# Side-chain swaps in an antibody Fv against a glutaredoxin domain-containing protein

The target was a glutaredoxin domain-containing protein from Actinomycetota.

Target sequence: MAGEIVVYTRPGCPFCFMLRRGLRKRKIRFTEVNIWEDPAAAAAVRAVADGNETVPTVHVAGQWLVNPKAAKVAELAAA

Starting Fv, numbered sequentially along each chain: VH: EVQLVESGGGLVQPGGSLRLSCAASGFTLSDTLIHWVRQAPGKGLEWVAATHPGEPFITYADSVKGRFTISADTSKNTAYLQMNSLRAEDTAVYYCARDDDDLPTGLAYWGQGTLVTVSS VL: DIQMTQSPSSLSASVGDRVTITCRASQSILNDLAWYQQKPGKAPKLLIYSASSLLSGVPSRFSGSRSGTDFTLTISSLQPEDFATYYCQQDYDLPTFGQGTKVEIK

Predicted structure:
């Protein structure tokens, strides 16, 4: 499953909405994980966000991006 | 044919209220992000607020938070901007615009605008 | 908060002139920039999306480019219908617009 993009979110997150929208506009497929419903996902976010559950957080092309914009995710997905 | 039609503008005194409507046709409003953008006479464009009724999602510019409320009635395919505690600096033409998923950036579809004048 | 600074605020030009308008972002926005044309009494019309992509139906004399945080709209040979006000808009975050550039007939 090389090239999978995983977007970590939570309910009511405006930045998460904007990221999802930007990825959809660019026709980029991704898997969404709600960290409030998945303790392991929340732990994965804390490991890359200085102990915080900062969302959106994205795993793409082997990299972790904390609170990225869709344009940055798209850039890495194309590389 | 995609169309957006604003209405509800008019003359109002400072501290008053108005409700603007953005009637959409040719697309399903609840599937899109709708923006309100305003332009004071002789001035530039200022983003005001946005809603995606289907997600849902609502956000506001700092200049209007607490005074303006954006909403939608999906059965009428119409978005609304309730403007309370109006000030002279809110005088502007108010546009609604569709945020099109087919474009990575930019707003291709705008209404004609409705004028709000806040004056004694 | 991403500020978009346009220059110049206005310019005078003749039909046939090459016109260049610049927009600077206060931070990196990659290619998430749009250019609009607006005529008096009308809504803005989208010309360029993704910094350099021409919207279908827009004349090829319009072009956009990016260098870092500096963005340029160029009209290669100004036509009578091009006298208008032009705005940039970043779409990297919630939208913000430049203050506009009025292109007037000389």
């Amino acid at each position: 499953m090389a090239g999978e993009i995983v977007v970590y979110t939570r309910p009511g997150c405006p930045f998460c909405f904007m990221l999802r929208r930007g990825l959809r506009k660019r026709k980029i497929r991704f898997t969404e994980v709600n960290i409030w419903e998945d303790p392991a996902a929340a732990a994965a976010v804390r490991a890359v966000a200085d102990g915080n559950e900062t969302v959106p957080t994205v795993h793409v092309a082997g990299q972790w991006l904390v609170n990225p914009k869709a344009a940055k995710v798209a850039e890495l997905a194309a590389a | 044919e995609v169309q957006l039609v604003e209405s509800g503008g008019g003359l109002v005194q400072p501290g008053g209220s108005l409700r603007l409507s953005c009637a959409a046709s040719g697309f399903t409003l609840s599937d899109t992000l709708i923006h309100w953008v305003r332009q004071a006479p002789g001035k530039g464009l200022e983003w005001v607020a946005a809603t995606h009724p289907g997600e849902p999602f609502i956000t506001y510019a700092d200049s209007v938070k607490g005074r303006f409320t954006i909403s939608a009635d999906t059965s009428k395919n119409t978005a609304y901007l309730q403007m309370n505690s109006l000030r002279a600096e809110d005088t502007a033409v108010y546009y609604c615009a569709r945020d099109d998923d087919d474009l990575p950036t930019g707003l291709a579809y705008w209404g004609q605008g409705t004028l709000v004048t806040v004056s004694s | 908060d991403i500020q978009m600074t346009q220059s110049p605020s206005s310019l005078s030009a003749s039909v046939g002139d090459r016109v260049t308008i610049t927009c600077r972002a206060s931070q990196s926005i990659l290619n998430d920039l749009a250019w609009y044309q607006q005529k008096p009494g009308k809504a803005p019309k989208l010309l360029i999306y993704s910094a350099s992509s021409l919207l279908s139906g827009v004349p090829s004399r319009f072009s956009g480019s990016r260098s870092g945080t500096d963005f340029t709209l160029t009209i290669s040979s100004l036509q009578p219908e091009d006298f208008a006000t032009y705005y940039c808009q970043q779409d990297y975050d919630l939208p913000t617009f430049g203050q506009g550039t009025k292109v007037e007939i000389k």

All structures and binding outcomes here came from computational prediction, not measurement.

## Round 1

Heavy Asp99Lys replaced a CDR-H3 aspartate that lay against target Arg21 and formed salt bridges with it and Lys25. The swap was expected to reduce affinity sharply relative to the starting design, which remained the parent sequence. No reliable pose emerged, but a positive charge facing two basic residues was probably a poor substitute for an acid.

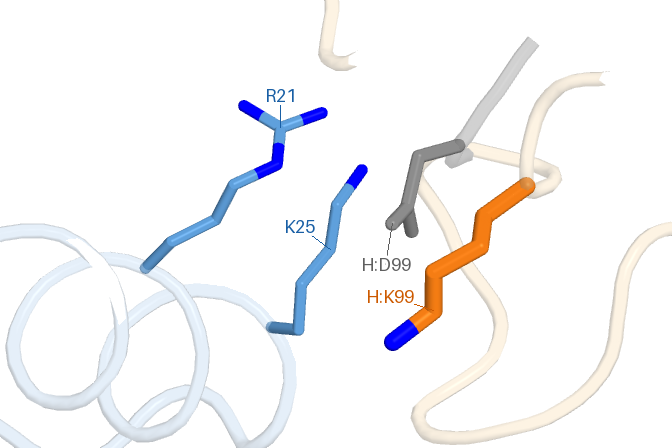
Heavy Asp99Lys beside target Arg21 and Lys25, with the old side chain gray, the new one orange and target residues blue. The close-ups each come from a single predicted structure, whose polar contacts are dashed; the text follows the consensus of the predictions, so the two can differ.

## Round 2

Light Leu30Asn changed a CDR-L1 leucine resting on target Ala71 and Lys72. Predicted affinity fell, and the swap was dropped. The complex could not be modelled with confidence, though polar asparagine plausibly covered the alanine's methyl group less well.

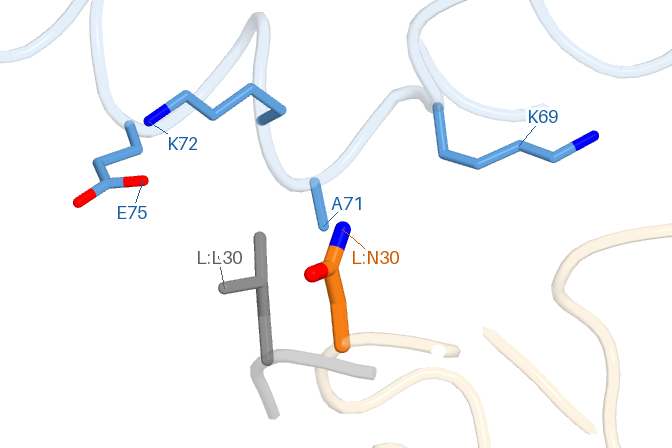
Light Leu30Asn near target Lys69, Ala71, Lys72 and Glu75.

## Round 3

Heavy Asp99Tyr put an aromatic ring in place of the acid paired with target Arg21 and Lys25. A large reduction in affinity was expected, so Asp99 stayed. The pose was again uncertain. With lysine and tyrosine both faring badly, the missing negative charge seemed the likeliest shared cause.

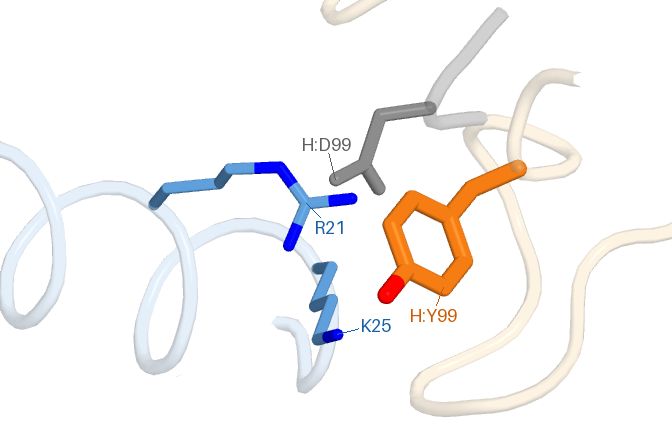
Heavy Asp99Tyr beside target Arg21 and Lys25.

## Round 4

Heavy Asp100Ala was combined with light Asp32Leu. Asp100 had made a backbone hydrogen bond to target Lys25, and Asp32 a salt bridge to target Arg26. Together the swaps were expected to reduce affinity greatly, and neither was kept. No dependable pose resulted. Removing two acids near a basic helix probably hurt, but their effects could not be separated.

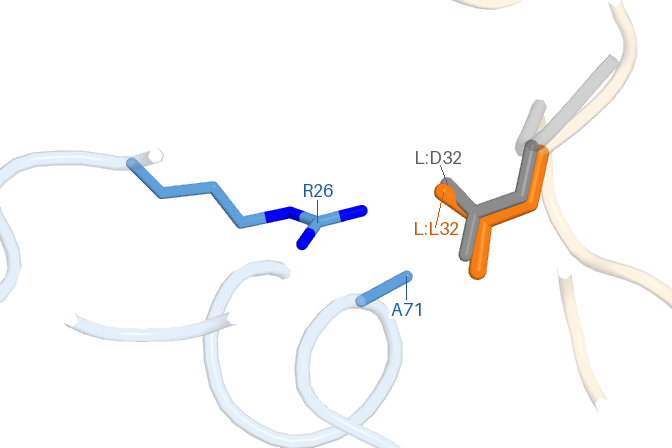
Light Asp32Leu near target Arg26 and Ala71.

## Round 5

Heavy Asp102Glu lengthened the CDR-H3 acid that paired with Lys27 in a target loop. Expected affinity was essentially unchanged, and the parent sequence stood. Glutamate made the same salt bridge, suggesting that the flexible lysine could accommodate either length in this setting.

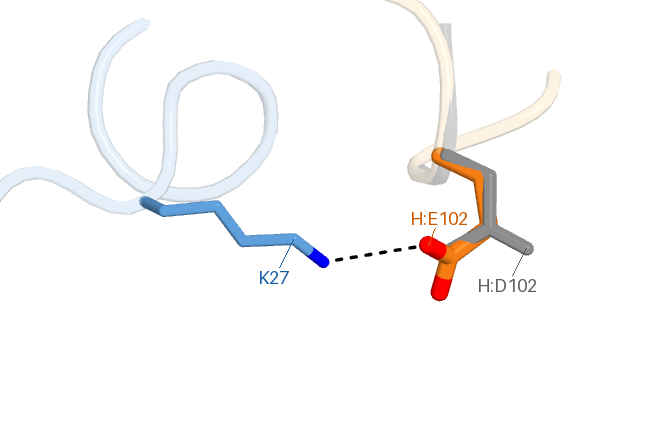
Heavy Asp102Glu beside target Lys27.

## Round 6

Heavy Thr105Asp and light Tyr92Asp were made together. Thr105 had only grazed target Lys25 and Arg26, while Tyr92, in CDR-L3, had leaned on target Lys69 and Ala71. The pair was expected to enhance affinity, and both entered the parent sequence.

Light Asp92 formed a salt bridge with Arg26, stayed against Ala71 and hydrogen-bonded to its backbone. Heavy Asp105 merely brushed Lys25. Elsewhere, heavy Asp101 paired with target Arg24 and light Ser28 hydrogen-bonded to target Glu75, while heavy Leu33 and Asp99 stopped packing on target Arg21 and heavy Asp102 lost its bridge. Added negative charge probably suited this basic surface, although the round could not apportion the credit.

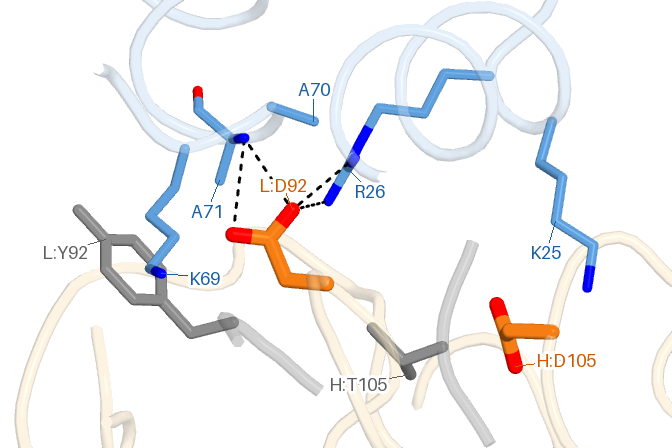
Light Tyr92Asp and heavy Thr105Asp near target Lys25, Arg26, Lys69 and Ala71.

## Round 7

Heavy Glu55Gln neutralized a CDR-H2 residue that lay on target Phe17. This was expected to reduce affinity, and glutamate was retained. Glutamine still touched Phe17, so the contacts did not explain the loss. Weaker attraction to target Arg20 and Arg24, salt-bridge partners of Glu55 in the starting design, was one possibility.

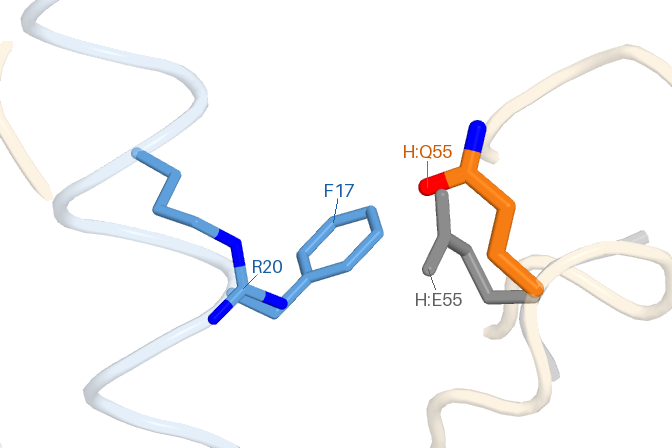
Heavy Glu55Gln near target Phe17 and Arg20.

## Round 8

Heavy Asp101Glu extended the CDR-H3 acid bridged to target Arg24. Predicted affinity rose, making this the new parent sequence. Glu101 kept the bridge and also packed against Arg24 and target Lys25. Heavy Asp105 gained a salt bridge to Lys25, and light Leu30 reached target Arg26. The extra methylene seemed to let the acid lie along the basic side chains without giving up its charge pairing.

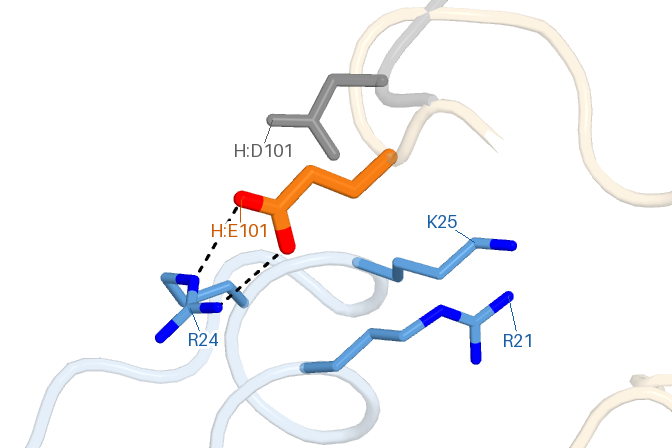
Heavy Asp101Glu beside target Arg21, Arg24 and Lys25.

## Round 9

Light Asp32Glu applied the same extension to the CDR-L1 acid paired with target Arg26. Here the swap was expected to reduce affinity, and it was set aside. Glu32 touched Arg26 but no longer formed the salt bridge, probably because the longer chain put its carboxylate out of position.

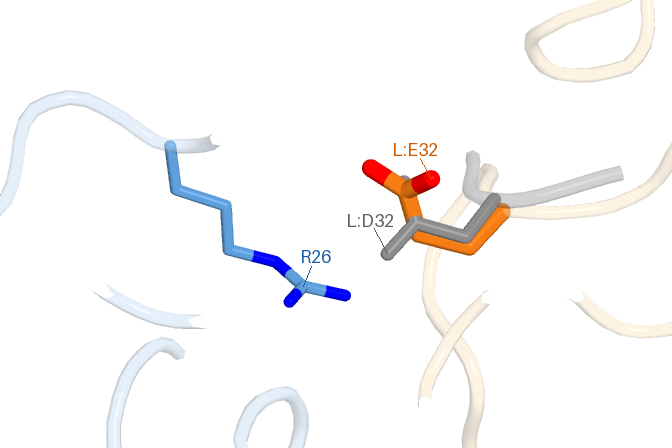
Light Asp32Glu beside target Arg26.

## Round 10

Heavy Thr32Tyr enlarged a CDR-H1 residue with no consistent target contact. An enhancement in affinity was expected, and Tyr32 joined the parent sequence. The tyrosine made no lasting contact either. However, heavy Asp102 regained its bridge to target Lys27, heavy Asp105 packed on target Lys25, and light Asp32 added a bridge to Lys25. The benefit was presumably indirect, perhaps through the positioning of CDR-H3.

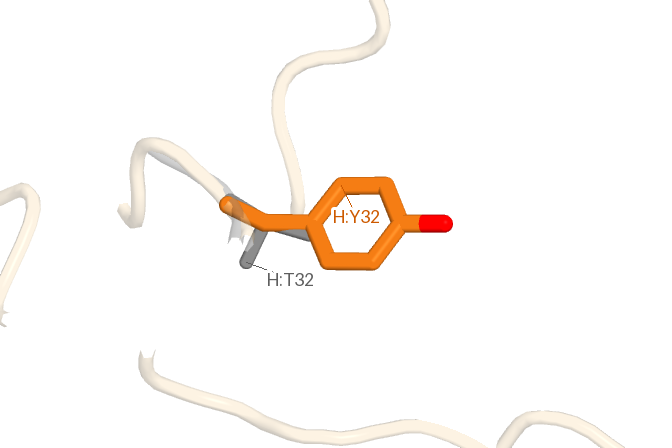
Heavy Thr32Tyr, with no target residue close enough to be drawn.

## Round 11

Heavy Phe57Val accompanied light Asp92Ser. Phe57, in CDR-H2, had covered target Pro14, Phe17 and Met18, while Asp92 had held target Arg26 and Ala71. Expected affinity dropped steeply, and both swaps were discarded.

Val57 reached only Phe17, and Ser92 just skimmed target Lys69 and Ala71. Heavy Glu101 lost its contacts with target Arg21, Arg24 and Lys25, although heavy Asp99 and Leu103 picked up Lys25. Either the reduced hydrophobic cover or the missing acid could have been responsible.

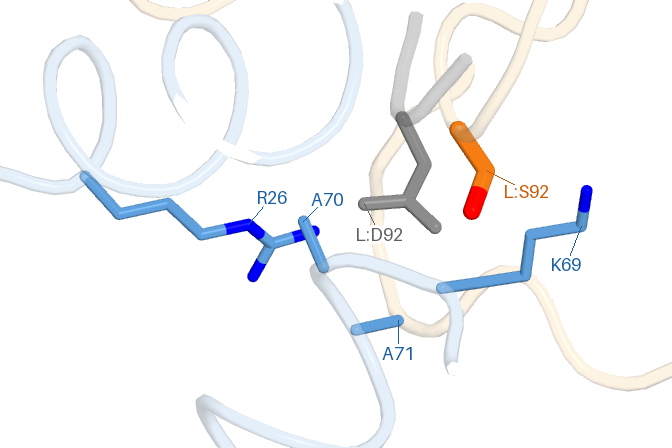
Light Asp92Ser near target Arg26, Lys69, Ala70 and Ala71.

## Round 12

Heavy Asp102Glu was paired with light Asp93Glu. Asp102 had bridged to target Lys27, and Asp93, in CDR-L3, had both packed on and bridged to target Lys69. The combination was expected to reduce affinity markedly and was not carried forward.

Glu93 preserved its Lys69 contacts, but Glu102 had no stable partner. Heavy Glu101 and light Asp32 also lost contacts with target Lys25. Asp102Glu had been neutral in an earlier background, so the cost might have come from Glu93, the changed surroundings or both.

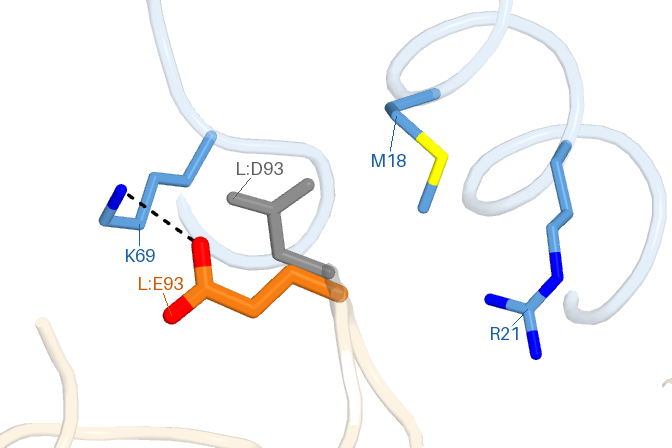
Light Asp93Glu near target Met18, Arg21 and Lys69.

## Round 13

Light Asp93Gln replaced the acid facing target Lys69 with a neutral amide. Predicted affinity was much reduced, leaving the parent sequence in place. Gln93 still lay against Lys69, but a hydrogen bond replaced the salt bridge. Heavy Asp102 and Asp105 also let go of target Lys27 and Lys25, respectively. Considered alongside the glutamate variant, this hinted that both charge and short reach mattered here.

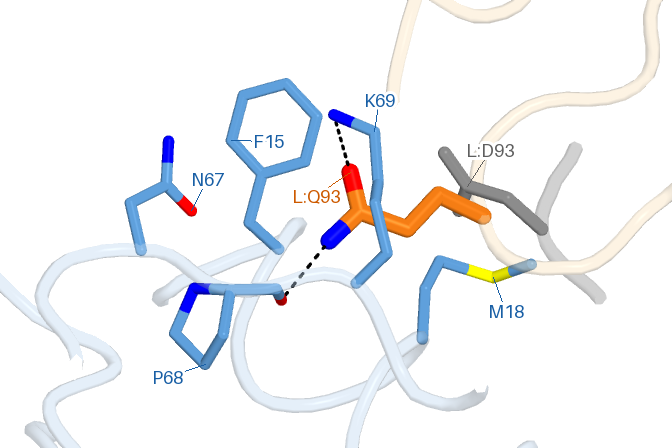
Light Asp93Gln near target Met18, Asn67, Pro68 and Lys69.

## Round 14

Light Asp92Tyr restored the starting residue in place of the acid that engaged target Arg26 and Ala71. The reversal was expected to reduce affinity substantially, and Asp92 was kept.

The pose shifted, with tyrosine resting on target Lys69 and Ala71 but making neither the salt bridge nor the backbone hydrogen bond. Heavy Glu101 came off target Arg21, and heavy Asp99 replaced heavy Asp105 at target Lys25. This single swap isolated the value of Asp92 and suggested that it had contributed to the gain in round 6.

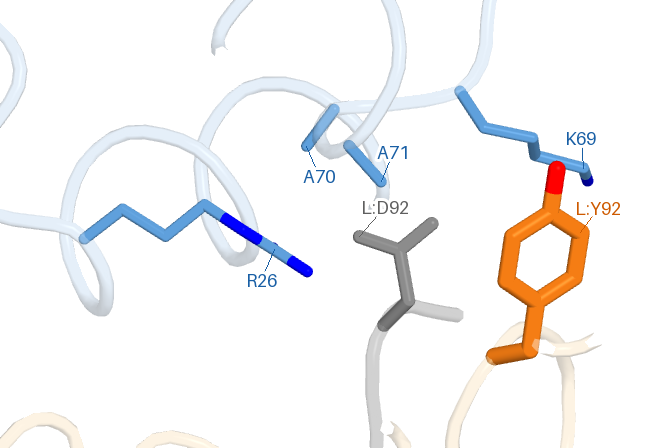
Light Asp92Tyr near target Arg26, Lys69, Ala70 and Ala71.

## Round 15

Light Asp92Trp placed a larger ring at the same site, where aspartate bridged to target Arg26 and bonded to the Ala71 backbone. A steep reduction in affinity was expected, and the parent sequence was unchanged.

Tryptophan settled on target Lys69 and Ala71 in a shifted pose. Heavy Leu33 and Asp99 packed on target Arg21 in place of heavy Glu101, and Asp99 again took over Lys25 from heavy Asp105. Like serine and tyrosine, tryptophan lacked the carboxylate that apparently anchored this position.

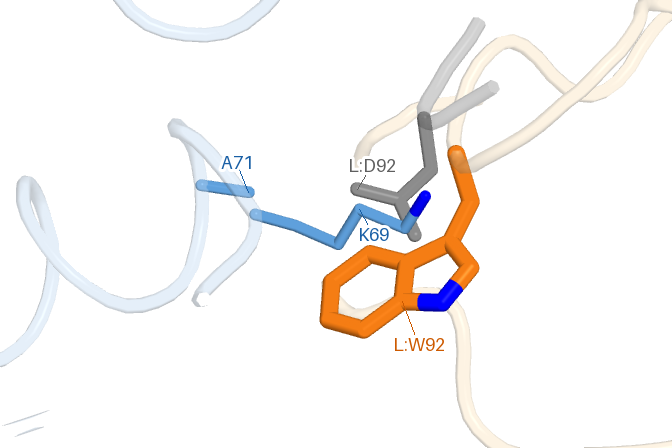
Light Asp92Trp near target Lys69 and Ala71, with the old binder laid onto the new pose.

## Round 16

Light Leu30Phe enlarged the leucine that by then touched target Arg26, Ala71 and Glu75. The swap was expected to reduce affinity severely and was not adopted.

Phenylalanine kept only Ala71. Heavy Glu101 lost target Arg21, Arg24 and Lys25, and new contacts from heavy Leu33, Asp99 and Leu103 apparently did not compensate. Together with the asparagine result, this suggested that the site favored leucine's shape as well as its hydrophobicity.

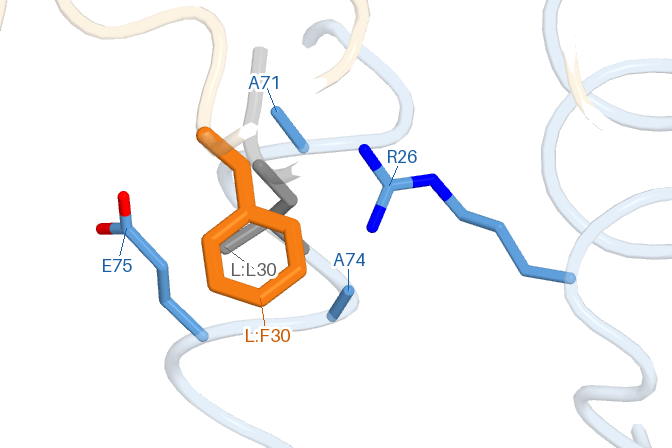
Light Leu30Phe near target Arg26, Ala71, Ala74 and Glu75.

## What the predictions favored

The best design came from round 10 and carried heavy Thr32Tyr, Asp101Glu and Thr105Asp with light Tyr92Asp. Its interface was modelled confidently, and its expected affinity was greatly enhanced over the start.

Final Fv: VH: EVQLVESGGGLVQPGGSLRLSCAASGFTLSDYLIHWVRQAPGKGLEWVAATHPGEPFITYADSVKGRFTISADTSKNTAYLQMNSLRAEDTAVYYCARDDEDLPDGLAYWGQGTLVTVSS VL: DIQMTQSPSSLSASVGDRVTITCRASQSILNDLAWYQQKPGKAPKLLIYSASSLLSGVPSRFSGSRSGTDFTLTISSLQPEDFATYYCQQDDDLPTFGQGTKVEIK

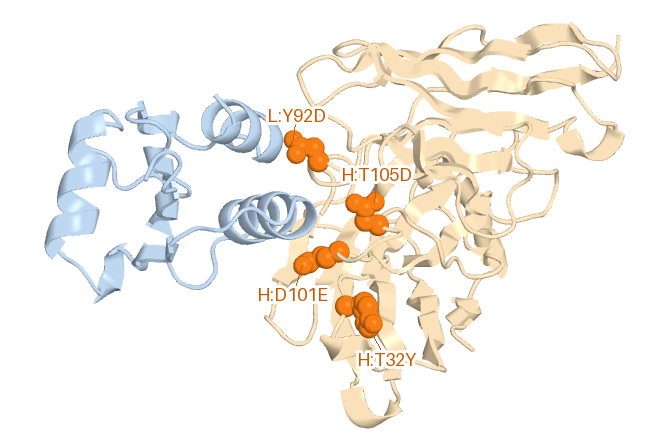
The whole final complex, with the target pale blue, the binder pale orange and side chains that differ from the start as orange spheres.

Above all, the predictions favored acids facing the target's basic helix and nearby loops. Heavy Asp99, Glu101, Asp105 and Asp102 paired with target Arg21, Arg24, Lys25 and Lys27, respectively. Light Asp32 engaged Lys25 and Arg26, the unvaried light Asp91 met Arg21 and Lys25, and light Asp93 held Lys69. Light Asp92, bound to Arg26 and the Ala71 backbone, was the best-supported anchor. Length mattered too: glutamate was preferred at heavy 101, but aspartate at light 32.

Hydrophobic contacts flanked these charges. Heavy Phe57, supported by heavy Leu33 and His52 and light Leu94, covered target Pro14, Phe17 and Met18, although its importance was never tested alone. Light Leu30 fitted against target Ala71, and heavy Tyr32 appeared to help indirectly.

The predictions argued against removing the charge at heavy 55 or 99 or at light 92 or 93, putting aromatic rings at light 92 or 30, making light 30 polar, and assuming that aspartate and glutamate were interchangeable.